# Designing a minibinder against a DUF3757 domain-containing protein

The target was a DUF3757 domain-containing protein from Rhodobacterales.

Target sequence: MLALGLIAVSNSAFAAPPLTCEGYEPDWFLTLTETQAQIRFGRKTDFEIPQSNIAEGQENWPRAYTLIADFDTAIVLVNEVSCALAGREWPITAHVLTQRGQTPILLTGCCTVAE

Starting binder sequence: SKEENEKIVKETKEYIDENAKNVPEMMMIAMSTLNAAIQAGFSKEDIIFIQKELAGFLADKMKEEQ

Predicted complex (target, then binder):
Amino acid sequence: MLALGLIAVSNSAFAAPPLTCEGYEPDWFLTLTETQAQIRFGRKTDFEIPQSNIAEGQENWPRAYTLIADFDTAIVLVNEVSCALAGREWPITAHVLTQRGQTPILLTGCCTVAE
Amino acid sequence: SKEENEKIVKETKEYIDENAKNVPEMMMIAMSTLNAAIQAGFSKEDIIFIQKELAGFLADKMKEEQ
């Protein structure tokens, strides 16, 4: 078995679970798959995900996603840490930083694995 | 250039290590670097490279705060 990151990176890319995330005050929603994302914060913006990363030496978490659209970029960080939102417990914490033109907006919230 | 992009990433990582107290502050610094590169007219390929390197660094930092 090779100790390089290649097989693990390949498995992570294929095994990465789709996520749904949200927060409020302000309200926002995010869907993530391995290759695509949609952020809704007022408007919906569709992103491609050319790259995602698992933290060095880890199997699944934390994860970082690079989101690219024609007129926007975003970074999404997620970690499997219990996350309370509006009286619910979620299994994953999220931070979403959008470029949104020239005024970056940092959104926080919670995620769960999507079906 | 590749050398310029790598220098920007390195300098940003060093600045984050010296100045940021938590993951949110680290993210704001990373985006400030990306916005500056966009304003300076870096190509889409350069922006993706810089963003990828900084996002990986941020994931590593998030692990360290566990």
């Amino acid at each position: 078995m090779l100790a390089l990151g290649l097989i693990a990176v390949s498995n992570s890319a294929f095994a990465a679970p789709p996520l749904t995330c949200e927060g409020y005050e302000p309200d926002w929603f995010l869907t993530l798959t391995e290759t695509q994302a949609q952020i809704r914060f007022g408007r919906k913006t569709d992103f491609e995900i050319p790259q995602s990363n698992i933290a060095e030496g880890q199997e699944n978490w934390p994860r970082a996603y690079t989101l690219i659209a024609d007129f926007d970029t975003a970074i999404v960080l997620v970690n499997e840490v219990s996350c309370a939102l509006a009286g619910r417990e979620w299994p994953i914490t999220a931070h979403v930083l959008t470029q949104r033109g020239q005024t970056p907006i940092l959104l926080t919230g919670c995620c769960t694995v999507a079906e | 250039s590749k050398e310029e992009n790598e220098k920007i990433v390195k300098e940003t990582k060093e600045y984050i290590d010296e100045n940021a107290k938590n993951v949110p502050e680290m993210m704001m610094i990373a985006m400030s670097t990306l916005n500056a590169a966009i304003q300076a007219g870096f190509s889409k390929e350069d922006i993706i490279f810089i963003q990828k390197e900084l996002a990986g660094f941020l994931a590593d930092k998030m692990k360290e705060e566990q």

All structures and binding effects described here were computed predictions, and none was measured experimentally.

## Step 1: Gln51→Leu and Lys52→Arg

In binder helix 3, Gln51 lay against target Thr66 and Ile75 and hydrogen-bonded to the backbone of target Ala74. Binder Lys52 touched the target's own Gln51.

With both substitutions, predicted binding showed a loss relative to the starting design, which was retained. The variant could not be placed reliably on the target. Leucine's side chain cannot hydrogen-bond, which may have contributed.

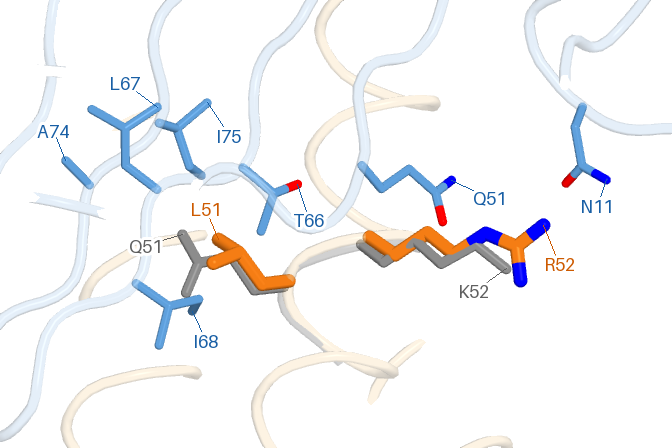
Gln51→Leu and Lys52→Arg, with old side chains in gray, new ones in orange, and target residues including Gln51, Thr66, Ala74 and Ile75 in blue. The close-ups each come from a single predicted structure, whose polar contacts are dashed; the discussion ignores those that don't recur across predictions.

## Step 2: Met27→Lys, Asp60→Leu and Lys63→Ser

Met27, in binder helix 2, sat among target Leu77, His95, Leu97 and Leu106. In helix 3, Asp60 and Lys63 hydrogen-bonded to the target's Glu56 backbone, and Lys63 also touched target Ala55, Gln58 and Pro62.

This variant was predicted to engage the target less strongly than the starting design and was dropped. No dependable binding geometry emerged. Placing a charge on a largely hydrophobic patch was a plausible cause, though the helix 3 substitutions may also have mattered.

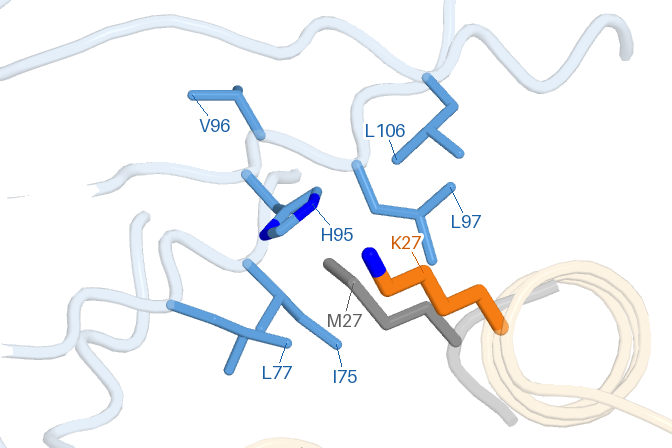
Met27→Lys with target Leu77, His95, Leu97 and Leu106.

## Step 3: Asn35→Glu and Lys63→Glu

Asn35, in binder helix 2, only grazed target Gln99 and Pro104. Binder Lys63 lay along the target loop containing Ala55, Glu56, Gln58 and Pro62.

Swapping in the glutamates left a weaker predicted binder, so the starting design stayed. The variant's position on the target was uncertain. Glutamate offers less hydrocarbon than lysine and may have covered that loop poorly.

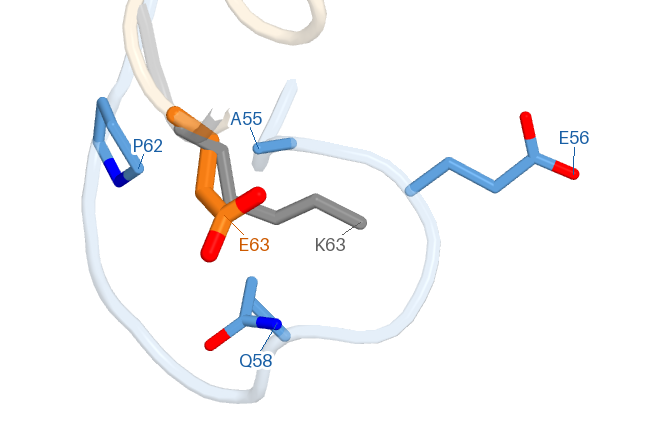
Lys63→Glu with target Ala55, Glu56, Gln58 and Pro62.

## Step 4: Ile38→Leu and Lys52→Ser

Ile38, in binder helix 2, scarcely reached target Gln99, while binder Lys52 rested on target Gln51.

Carrying both substitutions, the modelled complex appeared far more stable, and this became the best design so far. Leu38 packed against target Gln99, and Ser52 kept the target Gln51 contact while hydrogen-bonding to target Thr66. Binder Met28 gained packing on target Leu97 and Pro104, as did binder Ile48 on target Pro50. The helices may have settled closer, but neither substitution was tested alone.

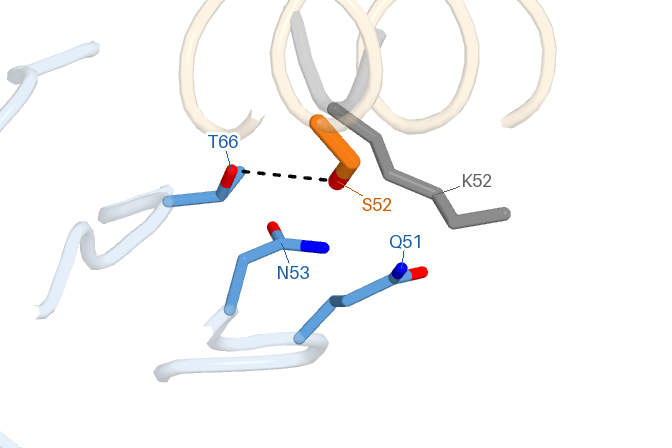
Lys52→Ser with target Gln51, Asn53 and Thr66.

## Step 5: Val23→Thr and Gln39→His

In binder helix 2, Val23 brushed target Leu77 and His95, and Gln39 both touched and hydrogen-bonded to target Gln102.

When binding was computed, the result was a loss against the best design so far, and the pair was discarded. Thr23 met target His95, and binder Lys44 gained a salt bridge to target Glu48 and contact with target Ile68. His39 touched Gln102 without the hydrogen bond. That loss, or added polarity at position 23, may have outweighed the gains.

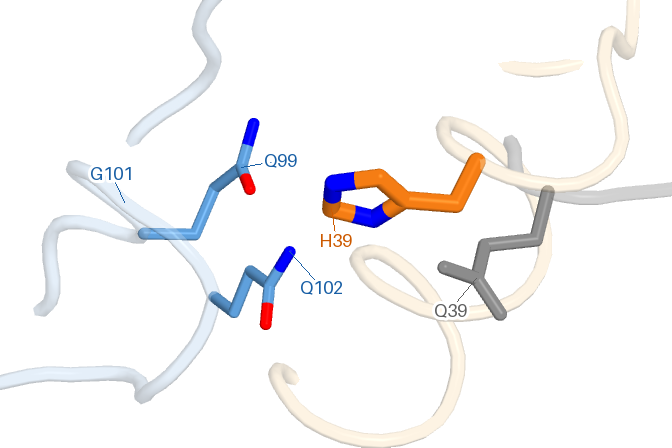
Gln39→His with target Gln99, Gly101 and Gln102.

## Step 6: Gln39→Tyr and Gln66→Thr

Binder Gln39 hydrogen-bonded to target Gln102, and the binder's C-terminal Gln66 to target Asn79.

The variant engaged the target less strongly in the prediction than the best design so far and was not kept. Tyr39 made no lasting contact, and Thr66 hardly reached Asn79, probably because threonine is shorter. Binder Met28 also lost contact with target Leu97, and binder Met31 with target Gln99.

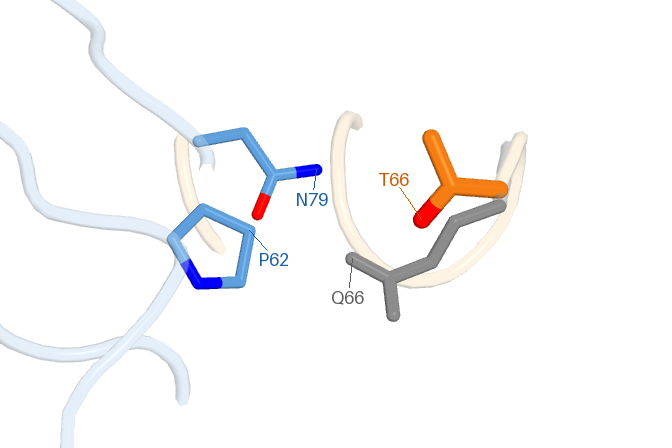
Gln66→Thr with target Pro62 and Asn79.

## Step 7: Ala30→Met, Gln39→Asn and Asp60→Arg

Ala30, in binder helix 2, lightly touched target Ile75. Binder Gln39 and Asp60 hydrogen-bonded to target Gln102 and the Glu56 backbone, respectively.

These substitutions were predicted to leave a much weaker binder and were rejected. Methionine may have crowded a space suited to alanine, but without a reliable complex the cause stayed open.

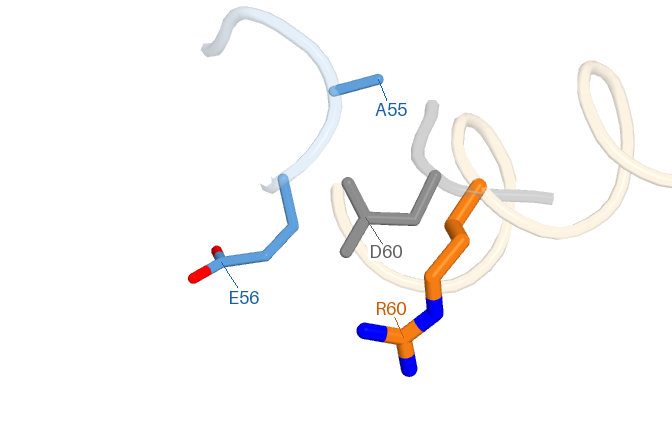
Asp60→Arg with target Ala55 and Glu56.

## Step 8: Pro24→Asp, Met31→Tyr and Asn35→Trp

Along binder helix 2, Pro24 touched target Leu106, and Met31 lay on target Leu97, Gln99 and Pro104. Binder Asn35 skimmed target Gln99, Gln102 and Pro104.

The computed complex appeared less stable than that of the best design so far, which stood. Asp24 added a hydrogen bond to target His95, Tyr31 kept methionine's partners, and Trp35 leaned on target Gln102. Binder Met28 lost target Leu97, however, and binder Gln39 lost its hydrogen bond. The bulky rings may have displaced their neighbours.

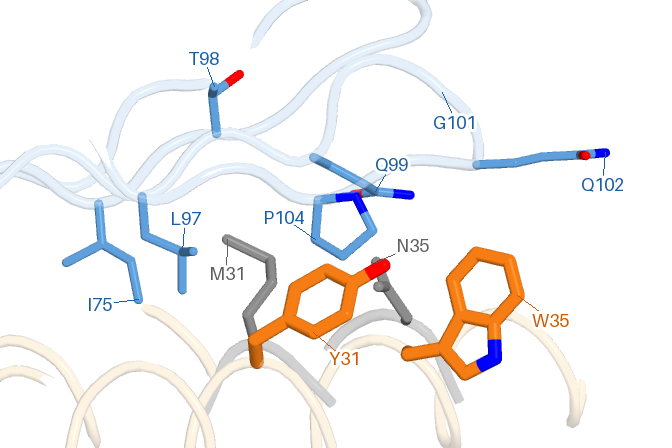
Met31→Tyr and Asn35→Trp with target Leu97, Gln99, Gln102 and Pro104.

## Step 9: Met62→Glu and Lys63→Leu

Late in binder helix 3, Met62 touched target Pro62, Leu77, Val78 and Asn79. Binder Lys63 touched target Ala55, Gln58 and Pro62 and hydrogen-bonded to the Glu56 backbone.

Predicted binding showed a gain, making this the best design so far. Glu62 kept most of the packing and hydrogen-bonded to target Asn79. Leu63 kept lysine's packing without its hydrogen bond, suggesting that nonpolar bulk sufficed there. The gain came even though binder Gln39 lost its bond to target Gln102 and binder Leu58 left target Leu77. Binder Lys44 newly reached target Ile68.

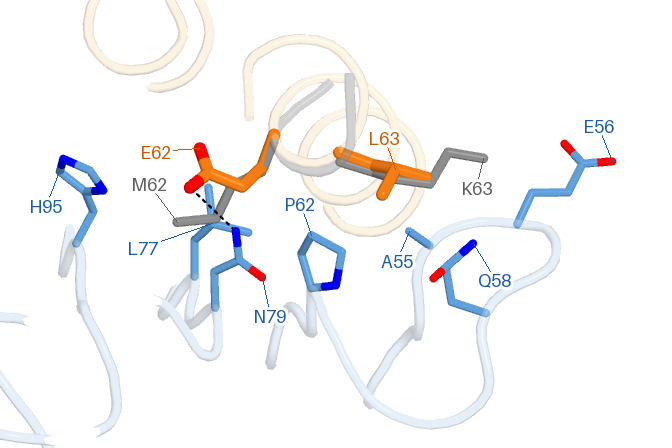
Met62→Glu and Lys63→Leu with target Ala55, Gln58, Pro62, Leu77 and Asn79.

## Step 10: Met31→Tyr, Gln51→Trp and Ser52→Glu

Binder Met31 covered target Thr73, Leu97, Gln99 and Pro104. Binder Gln51 hydrogen-bonded to target Thr73 and the Ala74 backbone, and binder Ser52 to target Thr66.

This variant was predicted to engage the target far less strongly than the best design so far and was dropped. It found no convincing placement. Larger side chains at 51 and 52 probably disrupted the close polar fit against the target's strands, though Tyr31 could have contributed.

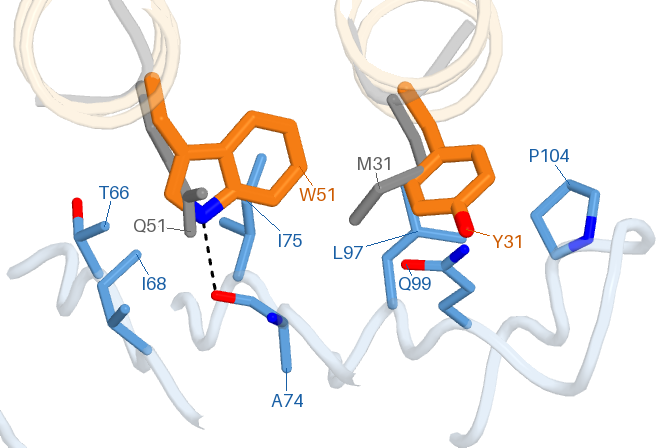
Met31→Tyr and Gln51→Trp with target Thr66, Ala74, Ile75, Leu97 and Pro104.

## Step 11: Gln51→Arg and Gln66→Glu

Binder Gln51 lay on target Thr66 and Ile75 while bonding to Thr73 and Ala74. Binder Gln66 hydrogen-bonded to target Asn79.

Swapping in the charged residues left a far weaker predicted binder, which was discarded. Its docking was unresolved. Like leucine and tryptophan, arginine may have failed to reproduce the fit of the amide at 51, although none was tried alone.

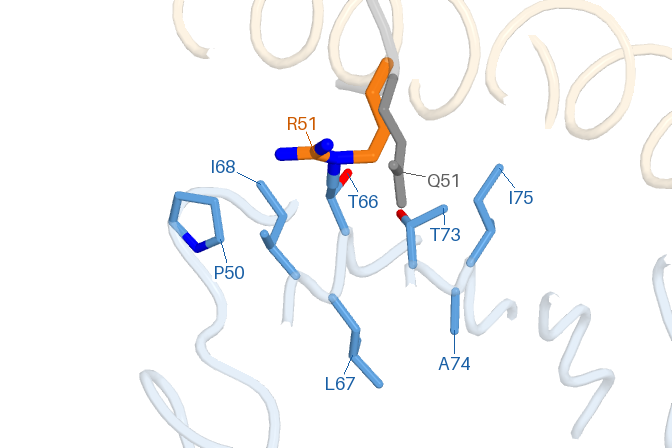
Gln51→Arg with target Thr66, Thr73, Ala74 and Ile75.

## Step 12: Leu34→Asn and Ser52→Asn

Leu34, in binder helix 2, grazed target Ile75. Binder Ser52 touched target Gln51 and hydrogen-bonded to target Thr66.

With both asparagines, the modelled complex appeared less stable, and the best design so far was unchanged. Asn52 hydrogen-bonded to target Gln51 and Thr66 and made a backbone hydrogen bond with target Asn53. Asn34 bonded to target Thr73, while binder Gln51 lost that partner. Competition for Thr73 and the cost of stripping water from amides may have outweighed the new bonds.

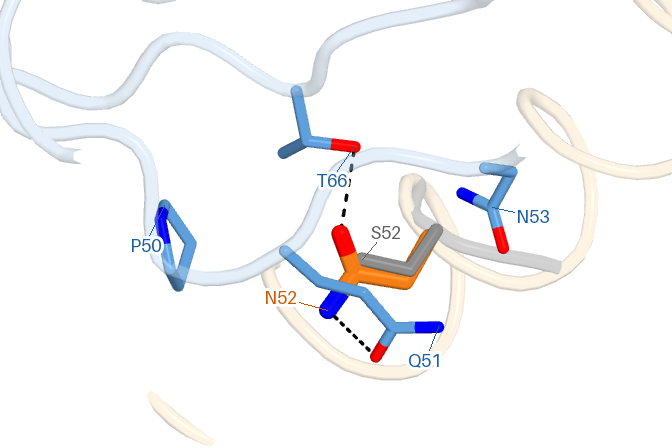
Ser52→Asn with target Pro50, Gln51, Asn53 and Thr66.

## Step 13: Val23→Ile, Ser32→Gly and Leu38→Met

In binder helix 2, Val23 only just reached target Leu77, Ser32 had no consistent partner, and Leu38 rested on target Gln99.

Computed binding showed a gain, and this variant became the best design so far. Ile23 packed against target His95, Met38 stayed on Gln99, and Gly32 still lacked a partner. Binder Met27 lost target Leu106. The larger nonpolar side chain at 23 may have helped, but its effect was not isolated.

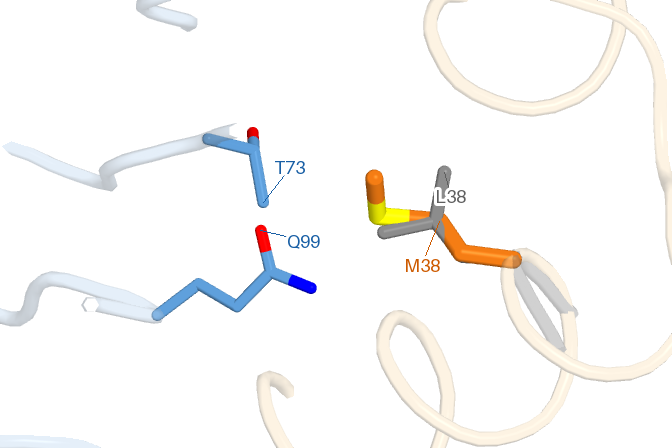
Leu38→Met with target Thr73 and Gln99.

## Step 14: Ile47→Arg and Ala59→Val

In binder helix 3, Ile47 made no persistent target contact, and Ala59 touched target Ala55.

The variant was predicted to engage the target about as strongly as the best design so far and was not adopted. Arg47 found no partner, while Val59 extended its contacts to target Pro62, Arg63, Ala64 and Leu77. Binder Ile23 lost target His95, so the changes may have cancelled out.

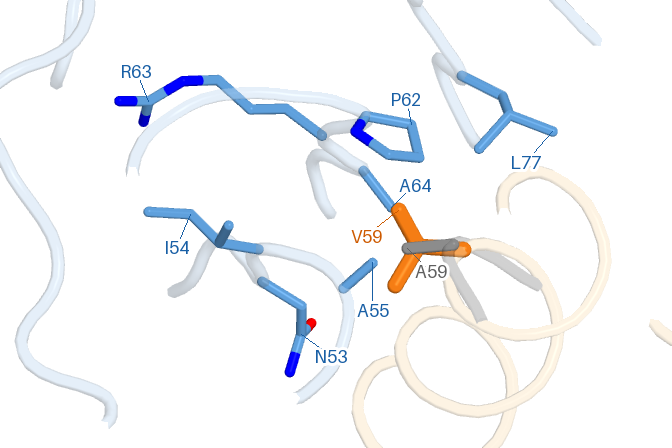
Ala59→Val with target Ala55, Pro62, Arg63, Ala64 and Leu77.

## Step 15: Ile23→Arg and Leu34→Ile

Binder Ile23 lay against target His95, and binder Leu34 brushed target Ile75.

The swap left a weaker predicted binder than the best design so far and was not kept. Arg23 touched and hydrogen-bonded to His95, and Ile34 skimmed target Thr73 and Ile75. Despite some new contacts elsewhere, binder Met27 and Leu58 lost target Ile75, and binder Met28 lost target Leu97. Disturbed hydrophobic packing was a plausible cause.

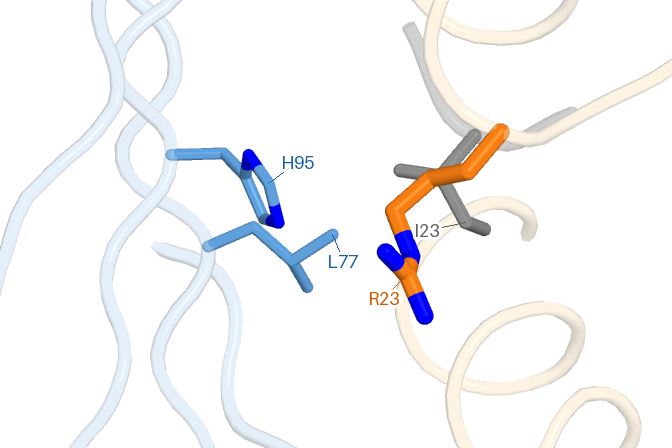
Ile23→Arg with target Leu77 and His95.

## Step 16: Met38→Lys and Leu63→Ala

Binder Met38 rested on target Gln99, and binder Leu63 spanned target Ala55, Gln58 and Pro62.

Carrying this pair, the predicted complex appeared less stable, so the best design so far remained. Lys38 hydrogen-bonded to target Thr73 and Gln99, but Ala63 reached only Pro62. Binder Ile23 lost target His95, while binder Met27 regained target Leu106. The new bonds apparently did not repay the reduced coverage of the loop.

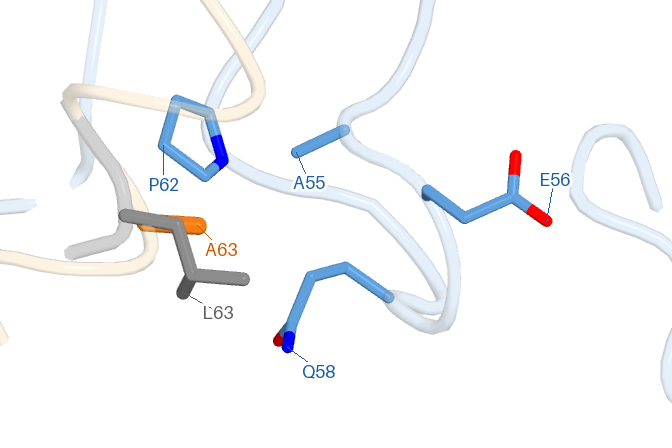
Leu63→Ala with target Ala55, Glu56, Gln58 and Pro62.

## Step 17: Ile23→Leu, Ser52→Leu and Leu58→Tyr

Binder Ile23 touched target His95, and binder Ser52 hydrogen-bonded to target Thr66. Leu58, in binder helix 3, lay on target Ile75.

Predicted binding showed a large loss against the best design so far, and the variant was rejected. No trustworthy arrangement was obtained. Leucine at 52 removed the bonding hydroxyl and tyrosine at 58 added bulk, either of which could have spoiled the fit.

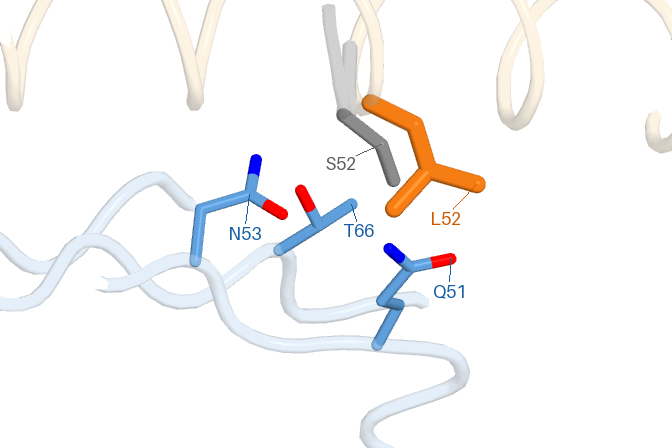
Ser52→Leu with target Gln51, Asn53 and Thr66.

## Step 18: Ile48→Tyr and Glu62→Asp

In binder helix 3, Ile48 sat on target Pro50 and Ile68. Binder Glu62 touched target Pro62, Leu77 and Asn79, hydrogen-bonding to the last.

This variant was predicted to engage the target far less strongly than the best design so far and was dropped. Tyr48 left Ile68 and hydrogen-bonded to target Gln51, while binder Ser52 lost its bond to target Thr66. Asp62 kept its packing but lost the Asn79 bond, probably for lack of reach. Either substitution could have contributed.

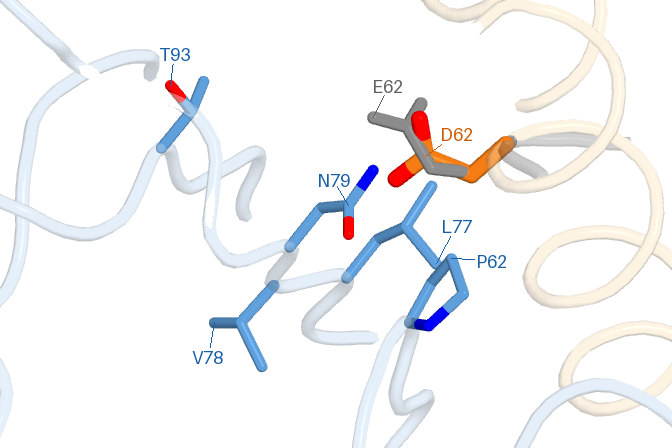
Glu62→Asp with target Pro62, Leu77 and Asn79.

## The final design

The best design overall came from step 13 and was predicted to bind far better than the start. It carried Val23→Ile, Ser32→Gly, Ile38→Met (by way of leucine), Lys52→Ser, Met62→Glu and Lys63→Leu.

Final binder sequence: SKEENEKIVKETKEYIDENAKNIPEMMMIAMGTLNAAMQAGFSKEDIIFIQSELAGFLADKELEEQ

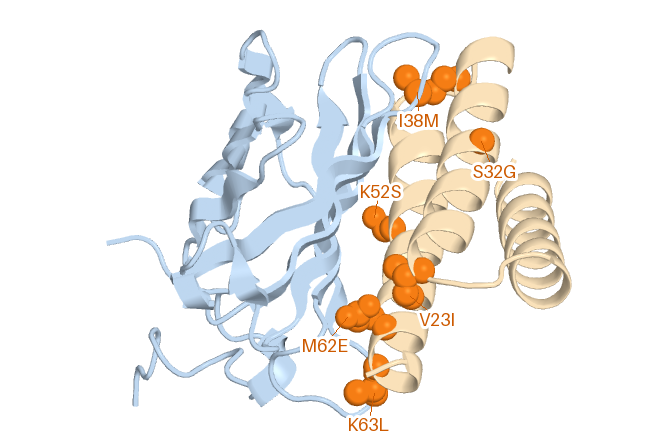
The whole final complex, with the target in pale blue, the binder in pale orange, and side chains that differ from the start as orange spheres.

## What this target wants from a binder

The predictions favored a nonpolar face on binder helix 2. Ile23, Pro24, Met27, Met28 and Met31 together covered target Ile75, Leu77, His95, Leu97, Pro104 and Leu106, with methionine or leucine at binder position 38 against target Gln99.

On helix 3, they favored polar side chains of particular lengths: glutamine at 51 for target Thr73 and the Ala74 backbone, serine at 52 for target Thr66, and glutamate at 62 for target Asn79. Aliphatic binder residues Ile48, Leu58 and Leu63 supplied the surrounding packing, and binder Asp60 and Gln66 kept their hydrogen bonds.

The predictions disfavored variants that replaced binder Gln51, enlarged Ser52, shortened Glu62 or Leu63, put polar or charged residues at 23 or 27, or placed aromatic rings at 31, 48 or 58. Extra hydrogen bonds often failed to improve predicted binding when established contacts were lost. Because substitutions always came in groups, each of these preferences remained an inference.